Interviewer: The target is a bacterial DUF458 domain-containing protein.

Target sequence: MKKSENGFYSPSKGQLNITSVINEVGGFVDEEPSSFYSLIIGTDSQAHKNNGKSEIDYVTAIVIYRKGKGARYFWRKEKHYKFPILRDKIYTETLMSLDVAQKLVPEIRKIVSPAKYDLEIHIDVGPLGPTREMIREVVGMVTGNGFVAKTKPESWGASSVADKHT

Starting minibinder: NRLDGLKEISREEFKEYIEKLEEKIDKMDDEEDKEEKENLLSELVILEPLLKFENPKAYIDKDGNANVLLGNILFFKKDGKMAVEQVEQQ

This is the structural model for those sequences.
């Protein structure tokens, strides 16, 4: 069983456990309670070779976006050594986002009014390229678990964070 | 009903299924069994993470393959490859 390490990272606060991430999100919303927010969760990945062996880094991002005014974000990296085919990679990314969402969102709902934010799972698939035929399947995975999905080109948060931290 | 004919198994039985899948893959020859090994690796990659969720429901079909329900999405094997299907609300 490949473990996910102990938490997330913040650019300003370093390593945080999920409880601390929840509190940071709540605090960010409390700083400007008249604003509307987007809570975004997504996972993206990059493959590379290390000494002839394939590795893939999955980065799951949590973004709290104050619409038009800025964001805070947190990320977690998980390195895998089995190199999946493209379809399996996209499924894995989606499941990692769902795992985080199912642990995070109920706790956020305890401290942040649902009227203050929308929640989106961002999936790195789009109508152009090799993943287009998978869109319905992976959107279905997200919506079938009670979340709203966004795909390319509307899915920006995870890939932006993953690009910075891979 | 899409779940008709499936036999529900416990979380512990599902963990055991995953462990046996890993053992089977480890014993396979990369060259001789390439396509089957790739299919089983795909099954492992997709199904093993489902153990991280609190309430997946796992089943065994008539062919001995795992079928796992997460929310209203069923993960199953079709023609040797992993697939998903939305199960209608009961």
């Amino acid at each position: 069983m490949k473990k996910s390490e102990n938490g997330f990272y913040s650019p300003s606060k370093g390593q945080l456990n999920i409880t601390s991430v929840i509190n940071e999100v709540g605090g960010f919303v409390d700083e400007e309670p008249s604003s509307f927010y987007s809570l975004i969760i997504g996972t993206d990945s990059q493959a590379h070779k290390n000494n002839g062996k394939s590795e893939i880094d999955y980065v799951t991002a949590i973004v709290i976006y104050r619409k038009g005014k800025g964001a805070r974000y947190f990320w977690r990296k998980e390195k895998h050594y089995k190199f999946p085919i493209l379809r399996d990679k996209i499924y894995t990314e989606t499941l990692m986002s769902l795992d985080v969402a199912q642990k995070l969102v109920p706790e956020i709902r305890k401290i942040v009014s649902p009227a203050k934010y929308d929640l989106e799972i961002h999936i790195d698939v789009g109508p152009l390229g090799p993943t287009r035929e998978m869109i319905r399947e992976v959107v279905g995975m997200v919506t079938g678990n009670g979340f709203v999905a966004k795909t390319k080109p509307e899915s920006w948060g995870a890939s932006s964070v993953a690009d910075k931290h891979t | 009903n899409r779940l008709d004919g499936l036999k529900e198994i416990s979380r512990e039985e599902f963990k055991e299924y995953i462990e046996k899948l890993e053992e089977k893959i480890d014993k396979m020859d990369d060259e001789e069994d390439k396509e089957e090994k790739e299919n089983l690796l795909s099954e492992l990659v997709i199904l093993e993470p489902l153990l991280k969720f609190e309430n997946p429901k796992a089943y065994i079909d008539k062919d001995g393959n795992a079928n796992v329900l997460l929310g209203n999405i069923l993960f199953f094997k079709k023609d040797g490859k992993m697939a998903v299907e939305q199960v209608e609300q009961q």

All structures and outcomes here are computed predictions, untested by experiment.

In the first round, is the binder variant Leu41→Phe + Phe53→Ile worth pursuing?

Designer: No, it is predicted to bind worse, so the starting design remains the baseline. Binder Leu41 only grazes target Lys82, while Phe53 rests against target Leu95, Leu98, Asp99 and Gln102. The variant has no reliable pose, and neither substitution can be blamed alone.

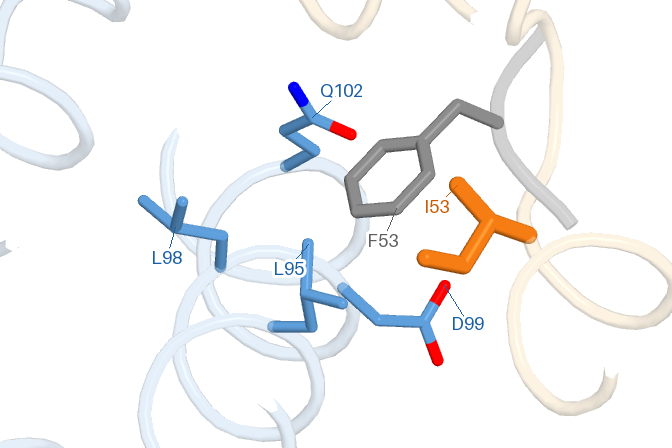
Phe53→Ile, with the old side chain gray, the new one orange, and target Leu95, Leu98, Asp99 and Gln102 blue. Only one of the repeated predictions is pictured each time, with dashes for its possible hydrogen bonds; the discussion ignores those that don't recur across predictions.

Interviewer: Is Lys52→Arg + Val84→Ile worth synthesizing for tighter binding?

Designer: Likely so: predicted binding improves, making this the baseline. In the binder's second helix, Arg52 keeps lysine's salt bridge to target Glu78 and adds contact with Asp99 and a backbone hydrogen bond with Lys103, despite nearing the target's positive Arg76. Ile84, like valine, touches target Tyr91 and Glu137. This round cannot separate their effects.

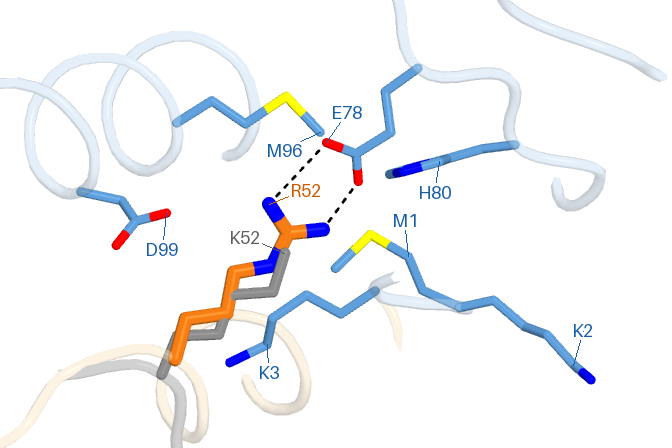
Lys52→Arg near target Glu78, Met96 and Asp99.

Interviewer: Does Leu70→Phe leave binding unchanged?

Designer: No, computed binding goes down, so leucine stays. From the second strand, Leu70 lies against target Asn145 and makes a backbone hydrogen bond with it. Phenylalanine also reaches target Leu95 and Leu98, but that bond disappears, as does binder Gly71's to Asn145. The ring may displace the backbone.

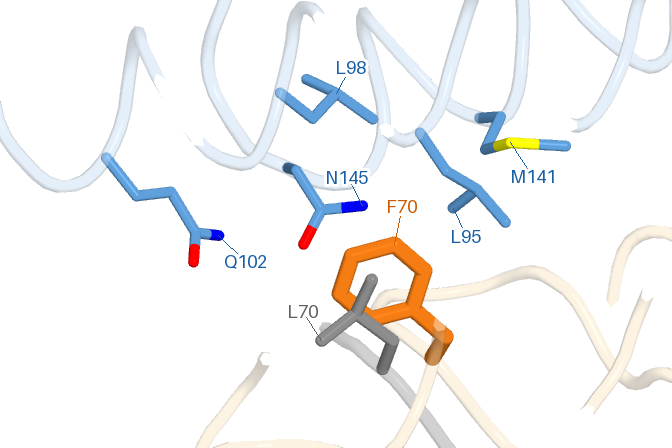
Leu70→Phe near target Leu95, Leu98 and Asn145.

Interviewer: Does Leu70→His reduce affinity?

Designer: Yes, predicted affinity falls sharply, and the baseline stands. No dependable pose emerges, so I can only infer that a polar ring poorly suits leucine's place beside target Asn145.

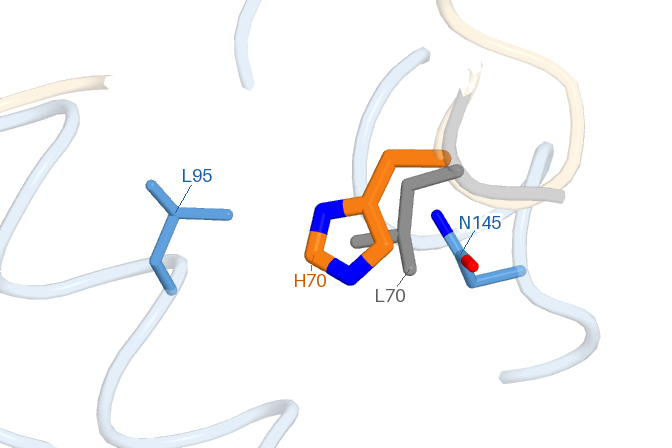
Leu70→His laid onto the baseline's pose, with target Leu95 and Asn145.

Interviewer: Is binding impaired by Leu44→Asp?

Designer: No, it is predicted to be preserved. This second-helix position swaps packing against target Lys82 for a salt bridge to it, while binder Phe53 loses touch with target Leu95. These changes may offset each other, and Leu44 stays.

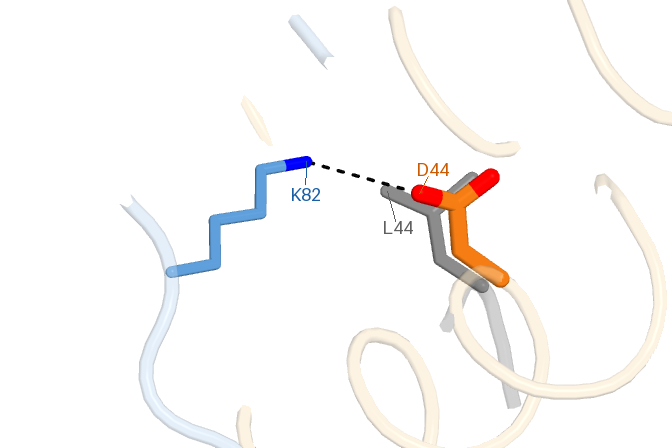
Leu44→Asp beside target Lys82.

Interviewer: Is Arg52→Trp worth pursuing?

Designer: Not for binding, which is modelled as about the same. Tryptophan gives up arginine's bonds to target Glu78 and Lys103 and lies against Met1, Leu95, Met96 and Asp99 on the target. Nonpolar packing may compensate for the polar losses. The baseline keeps Arg52.

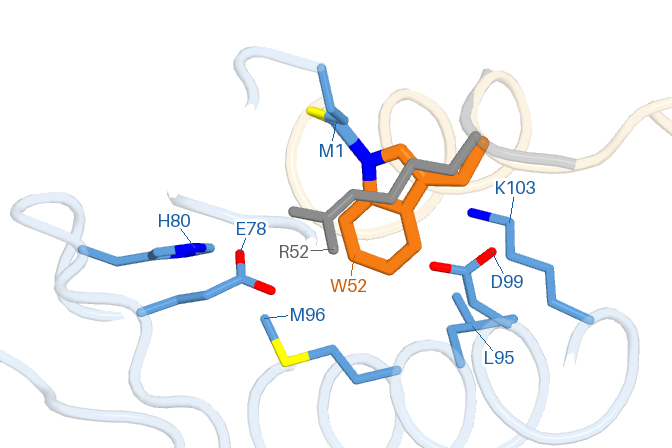
Arg52→Trp near target Met1, Leu95, Met96 and Asp99.

Interviewer: Would Leu41→Glu be worth making for tighter binding?

Designer: Probably, as predicted binding improves, and it joins the baseline. Where leucine leans on target Lys82 from the second helix, glutamate forms a salt bridge, a plausible source of the gain. Binder Phe75 also picks up target Tyr91, although binder Leu44, Ile46 and Arg52 lose some packing.

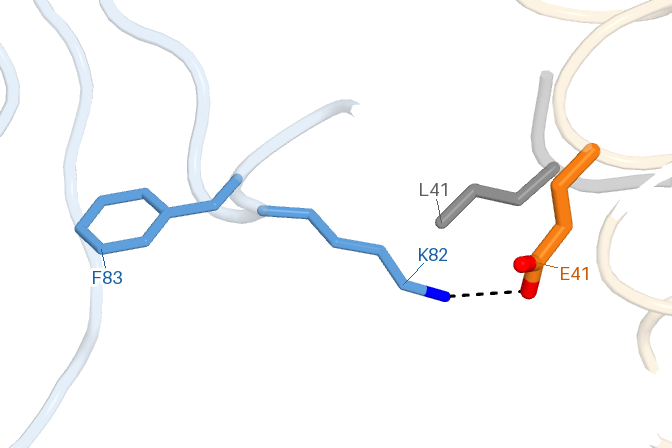
Leu41→Glu beside target Lys82 and Phe83.

Interviewer: Does Ile46→Arg + Ile84→Ala leave binding unchanged?

Designer: No, predicted binding drops steeply, and both are discarded. Arg46 retains isoleucine's contact with target Tyr91 and pairs with Asp88, but sits near the target's like-charged Arg87. Ala84 loses packing against target Tyr91 and Glu137, making a backbone hydrogen bond with the latter instead. Backbone hydrogen bonds to the target also vanish at binder Arg52, Leu70 and Met82. Repulsion, lost bulk or both could be responsible.

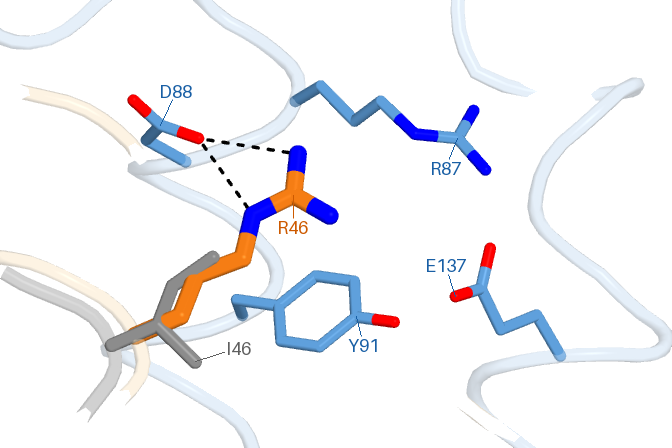
Ile46→Arg near target Arg87, Asp88 and Tyr91.

Interviewer: Does Pro49→Gln reduce affinity?

Designer: No, it raises computed affinity and is carried forward. Proline touches target Leu95, whereas glutamine extends along that helix to Thr92 and Met96 too. Binder Phe75 gains target Leu95, while binder Ile73 loses target Gly140. Longer reach may help, and removing proline may steady the binder's second helix.

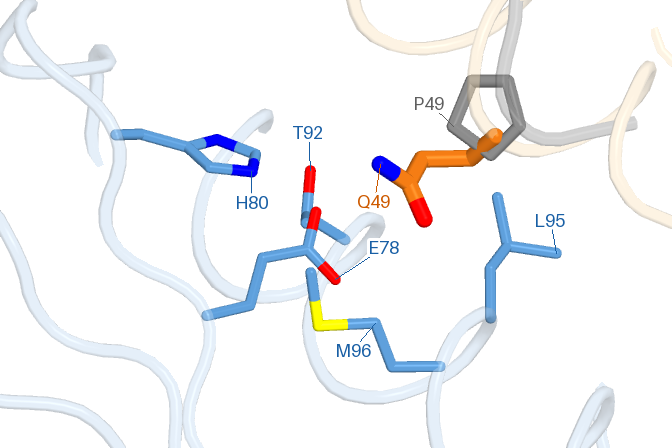
Pro49→Gln near target Thr92, Leu95 and Met96.

Interviewer: On this baseline, is binding impaired by Leu70→His?

Designer: Yes, severely in the prediction, again without a trustworthy pose. The intervening gains do not make histidine tolerable, so Leu70 keeps its place against target Asn145.

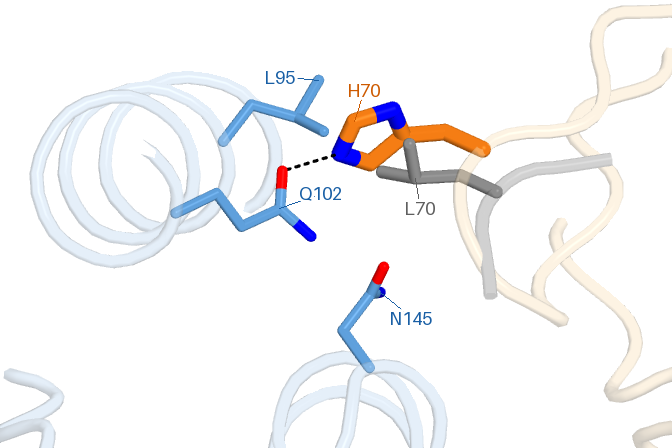
Leu70→His with target Leu95, Gln102 and Asn145.

Interviewer: Is Ala83→Ser worth pursuing?

Designer: Not for binding; it is predicted to be unchanged, and alanine stays. Either residue in this fourth-strand position only brushes target Arg87 and Tyr91, so the added hydroxyl probably has little to engage.

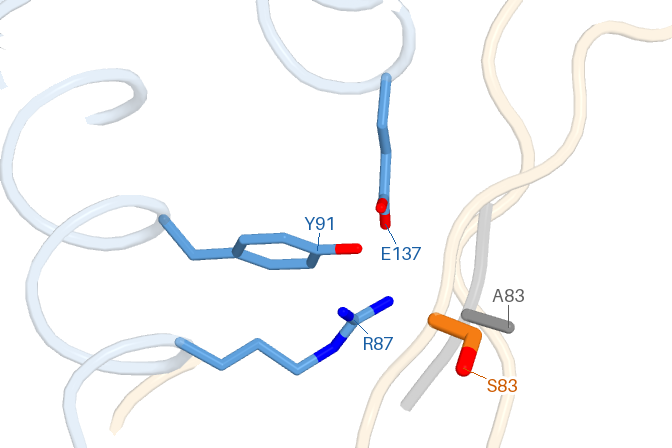
Ala83→Ser near target Arg87, Tyr91 and Glu137.

Interviewer: Is Gln49→Arg worth synthesizing for tighter binding?

Designer: Probably not; modelled binding looks unchanged, so Gln49 remains. Arginine keeps target Leu95 and Met96 but trades Thr92 for a salt bridge to Glu78. What both residues share, a long side chain comfortable in a helix, may matter more than charge.

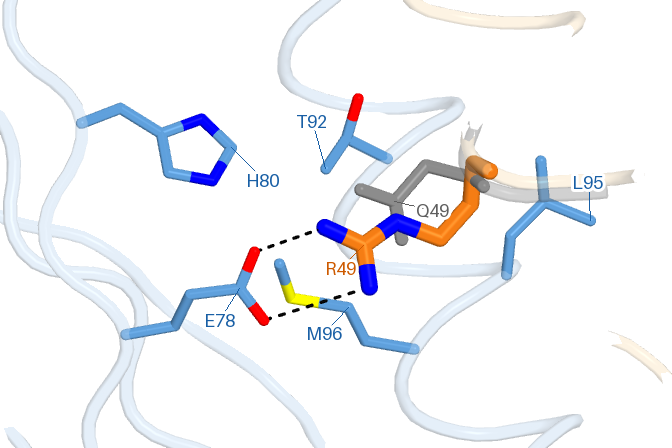
Gln49→Arg near target Glu78, Thr92, Leu95 and Met96.

Interviewer: Does Arg52→Lys leave binding unchanged?

Designer: No, predicted binding goes down, and arginine stays. Lysine preserves the salt bridge to target Glu78 but loses the backbone hydrogen bond with Lys103. Despite added packing elsewhere, binder Phe75 loses target Tyr91, and binder Met82 its bond to target Arg87. Since tryptophan matches arginine on an earlier baseline, a broad, flat group may count for more than positive charge.

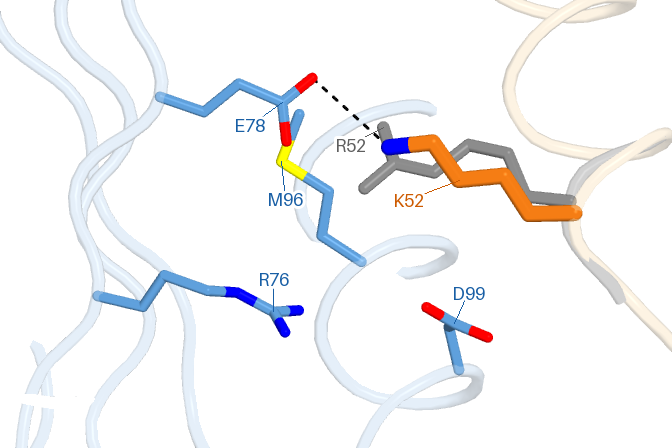
Arg52→Lys near target Arg76, Glu78 and Asp99.

Interviewer: Does Ile84→Leu reduce affinity?

Designer: No, expected affinity holds about level. Both isomers meet target Tyr91, Glu137 and Met141 from the fourth strand, though binder Phe75 slips off target Leu95. Branching seems unimportant at this size, and Ile84 is retained.

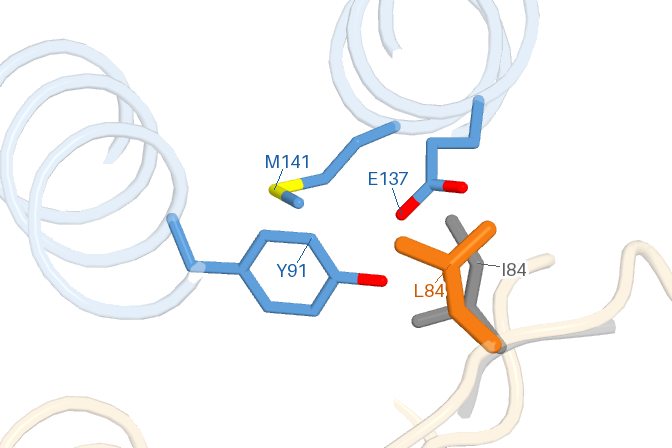
Ile84→Leu near target Tyr91, Glu137 and Met141.

Interviewer: Is binding impaired by Ile46→Asn?

Designer: No, predicted binding is preserved. Packing against target Tyr91 gives way to a hydrogen bond with target Asp88, which binder Val45 now touches too. The exchange appears even, and the baseline keeps Ile46.

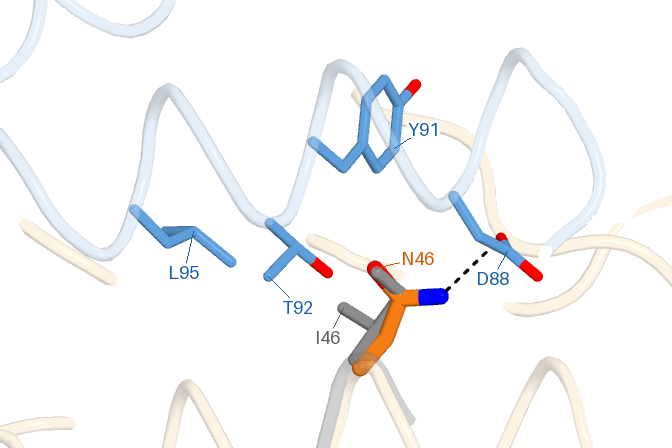
Ile46→Asn near target Asp88 and Tyr91.

Interviewer: Is Pro56→Arg worth pursuing?

Designer: Yes, it is predicted to bind better and enters the baseline. Neither residue in this binder loop touches the target consistently, so the contacts do not explain the gain.

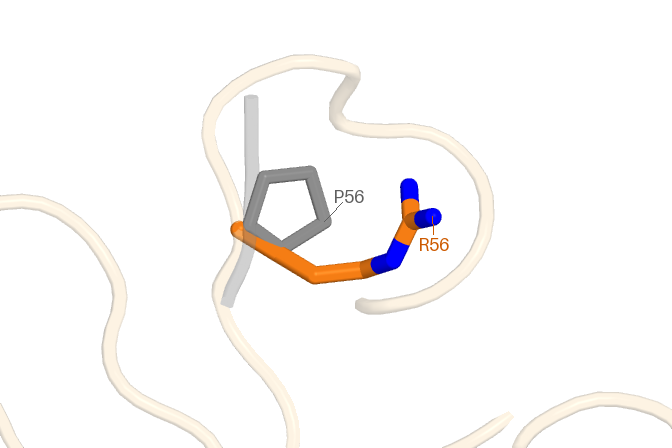
Pro56→Arg, with no target residue close enough to draw.

Interviewer: Which design is best overall?

Designer: The one carrying Leu41→Glu + Pro49→Gln + Lys52→Arg + Pro56→Arg + Val84→Ile, predicted to bind far better than the start.

Final sequence: NRLDGLKEISREEFKEYIEKLEEKIDKMDDEEDKEEKENLESELVILEQLLRFENRKAYIDKDGNANVLLGNILFFKKDGKMAIEQVEQQ

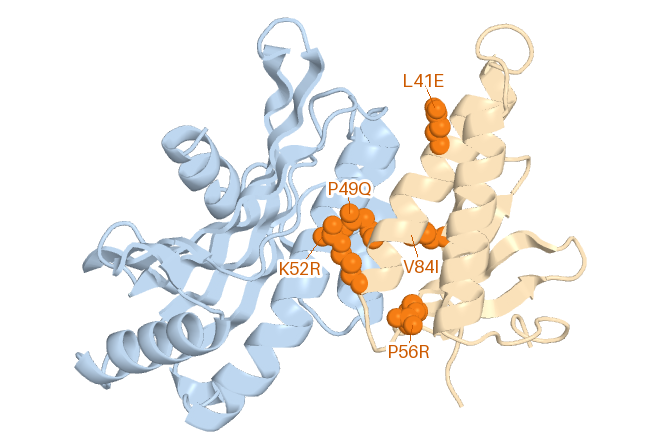
The final complex, with the target pale blue, the binder pale orange and the changed side chains as orange spheres.

Interviewer: What does this target want from a binder?

Designer: The predictions favor a nonpolar face, here binder Leu50, Phe53, Ile73, Phe75 and Ile84, covering target Tyr91, Leu95, Leu98 and Met141. Backbone hydrogen bonds tie binder Leu70, Gly71 and Asn72 to target Gly144 and Asn145, and binder Met82 to target Arg87, while binder Ser42 hydrogen-bonds to target Asp88.

On the binder, they favor glutamate at 41 facing target Lys82, glutamine or arginine at 49, arginine or tryptophan at 52, isoleucine or leucine at 84 and, for unclear reasons, arginine at 56. Position 46 accepts isoleucine or asparagine. A new salt bridge does not guarantee a gain, as Asp44 and Arg49 show.

They disfavor proline at 49 or 56, lysine at 52, and phenylalanine or especially histidine at 70. Leu41→Phe + Phe53→Ile and Ile46→Arg + Ile84→Ala are also best avoided, though the effects of their individual substitutions remain unknown.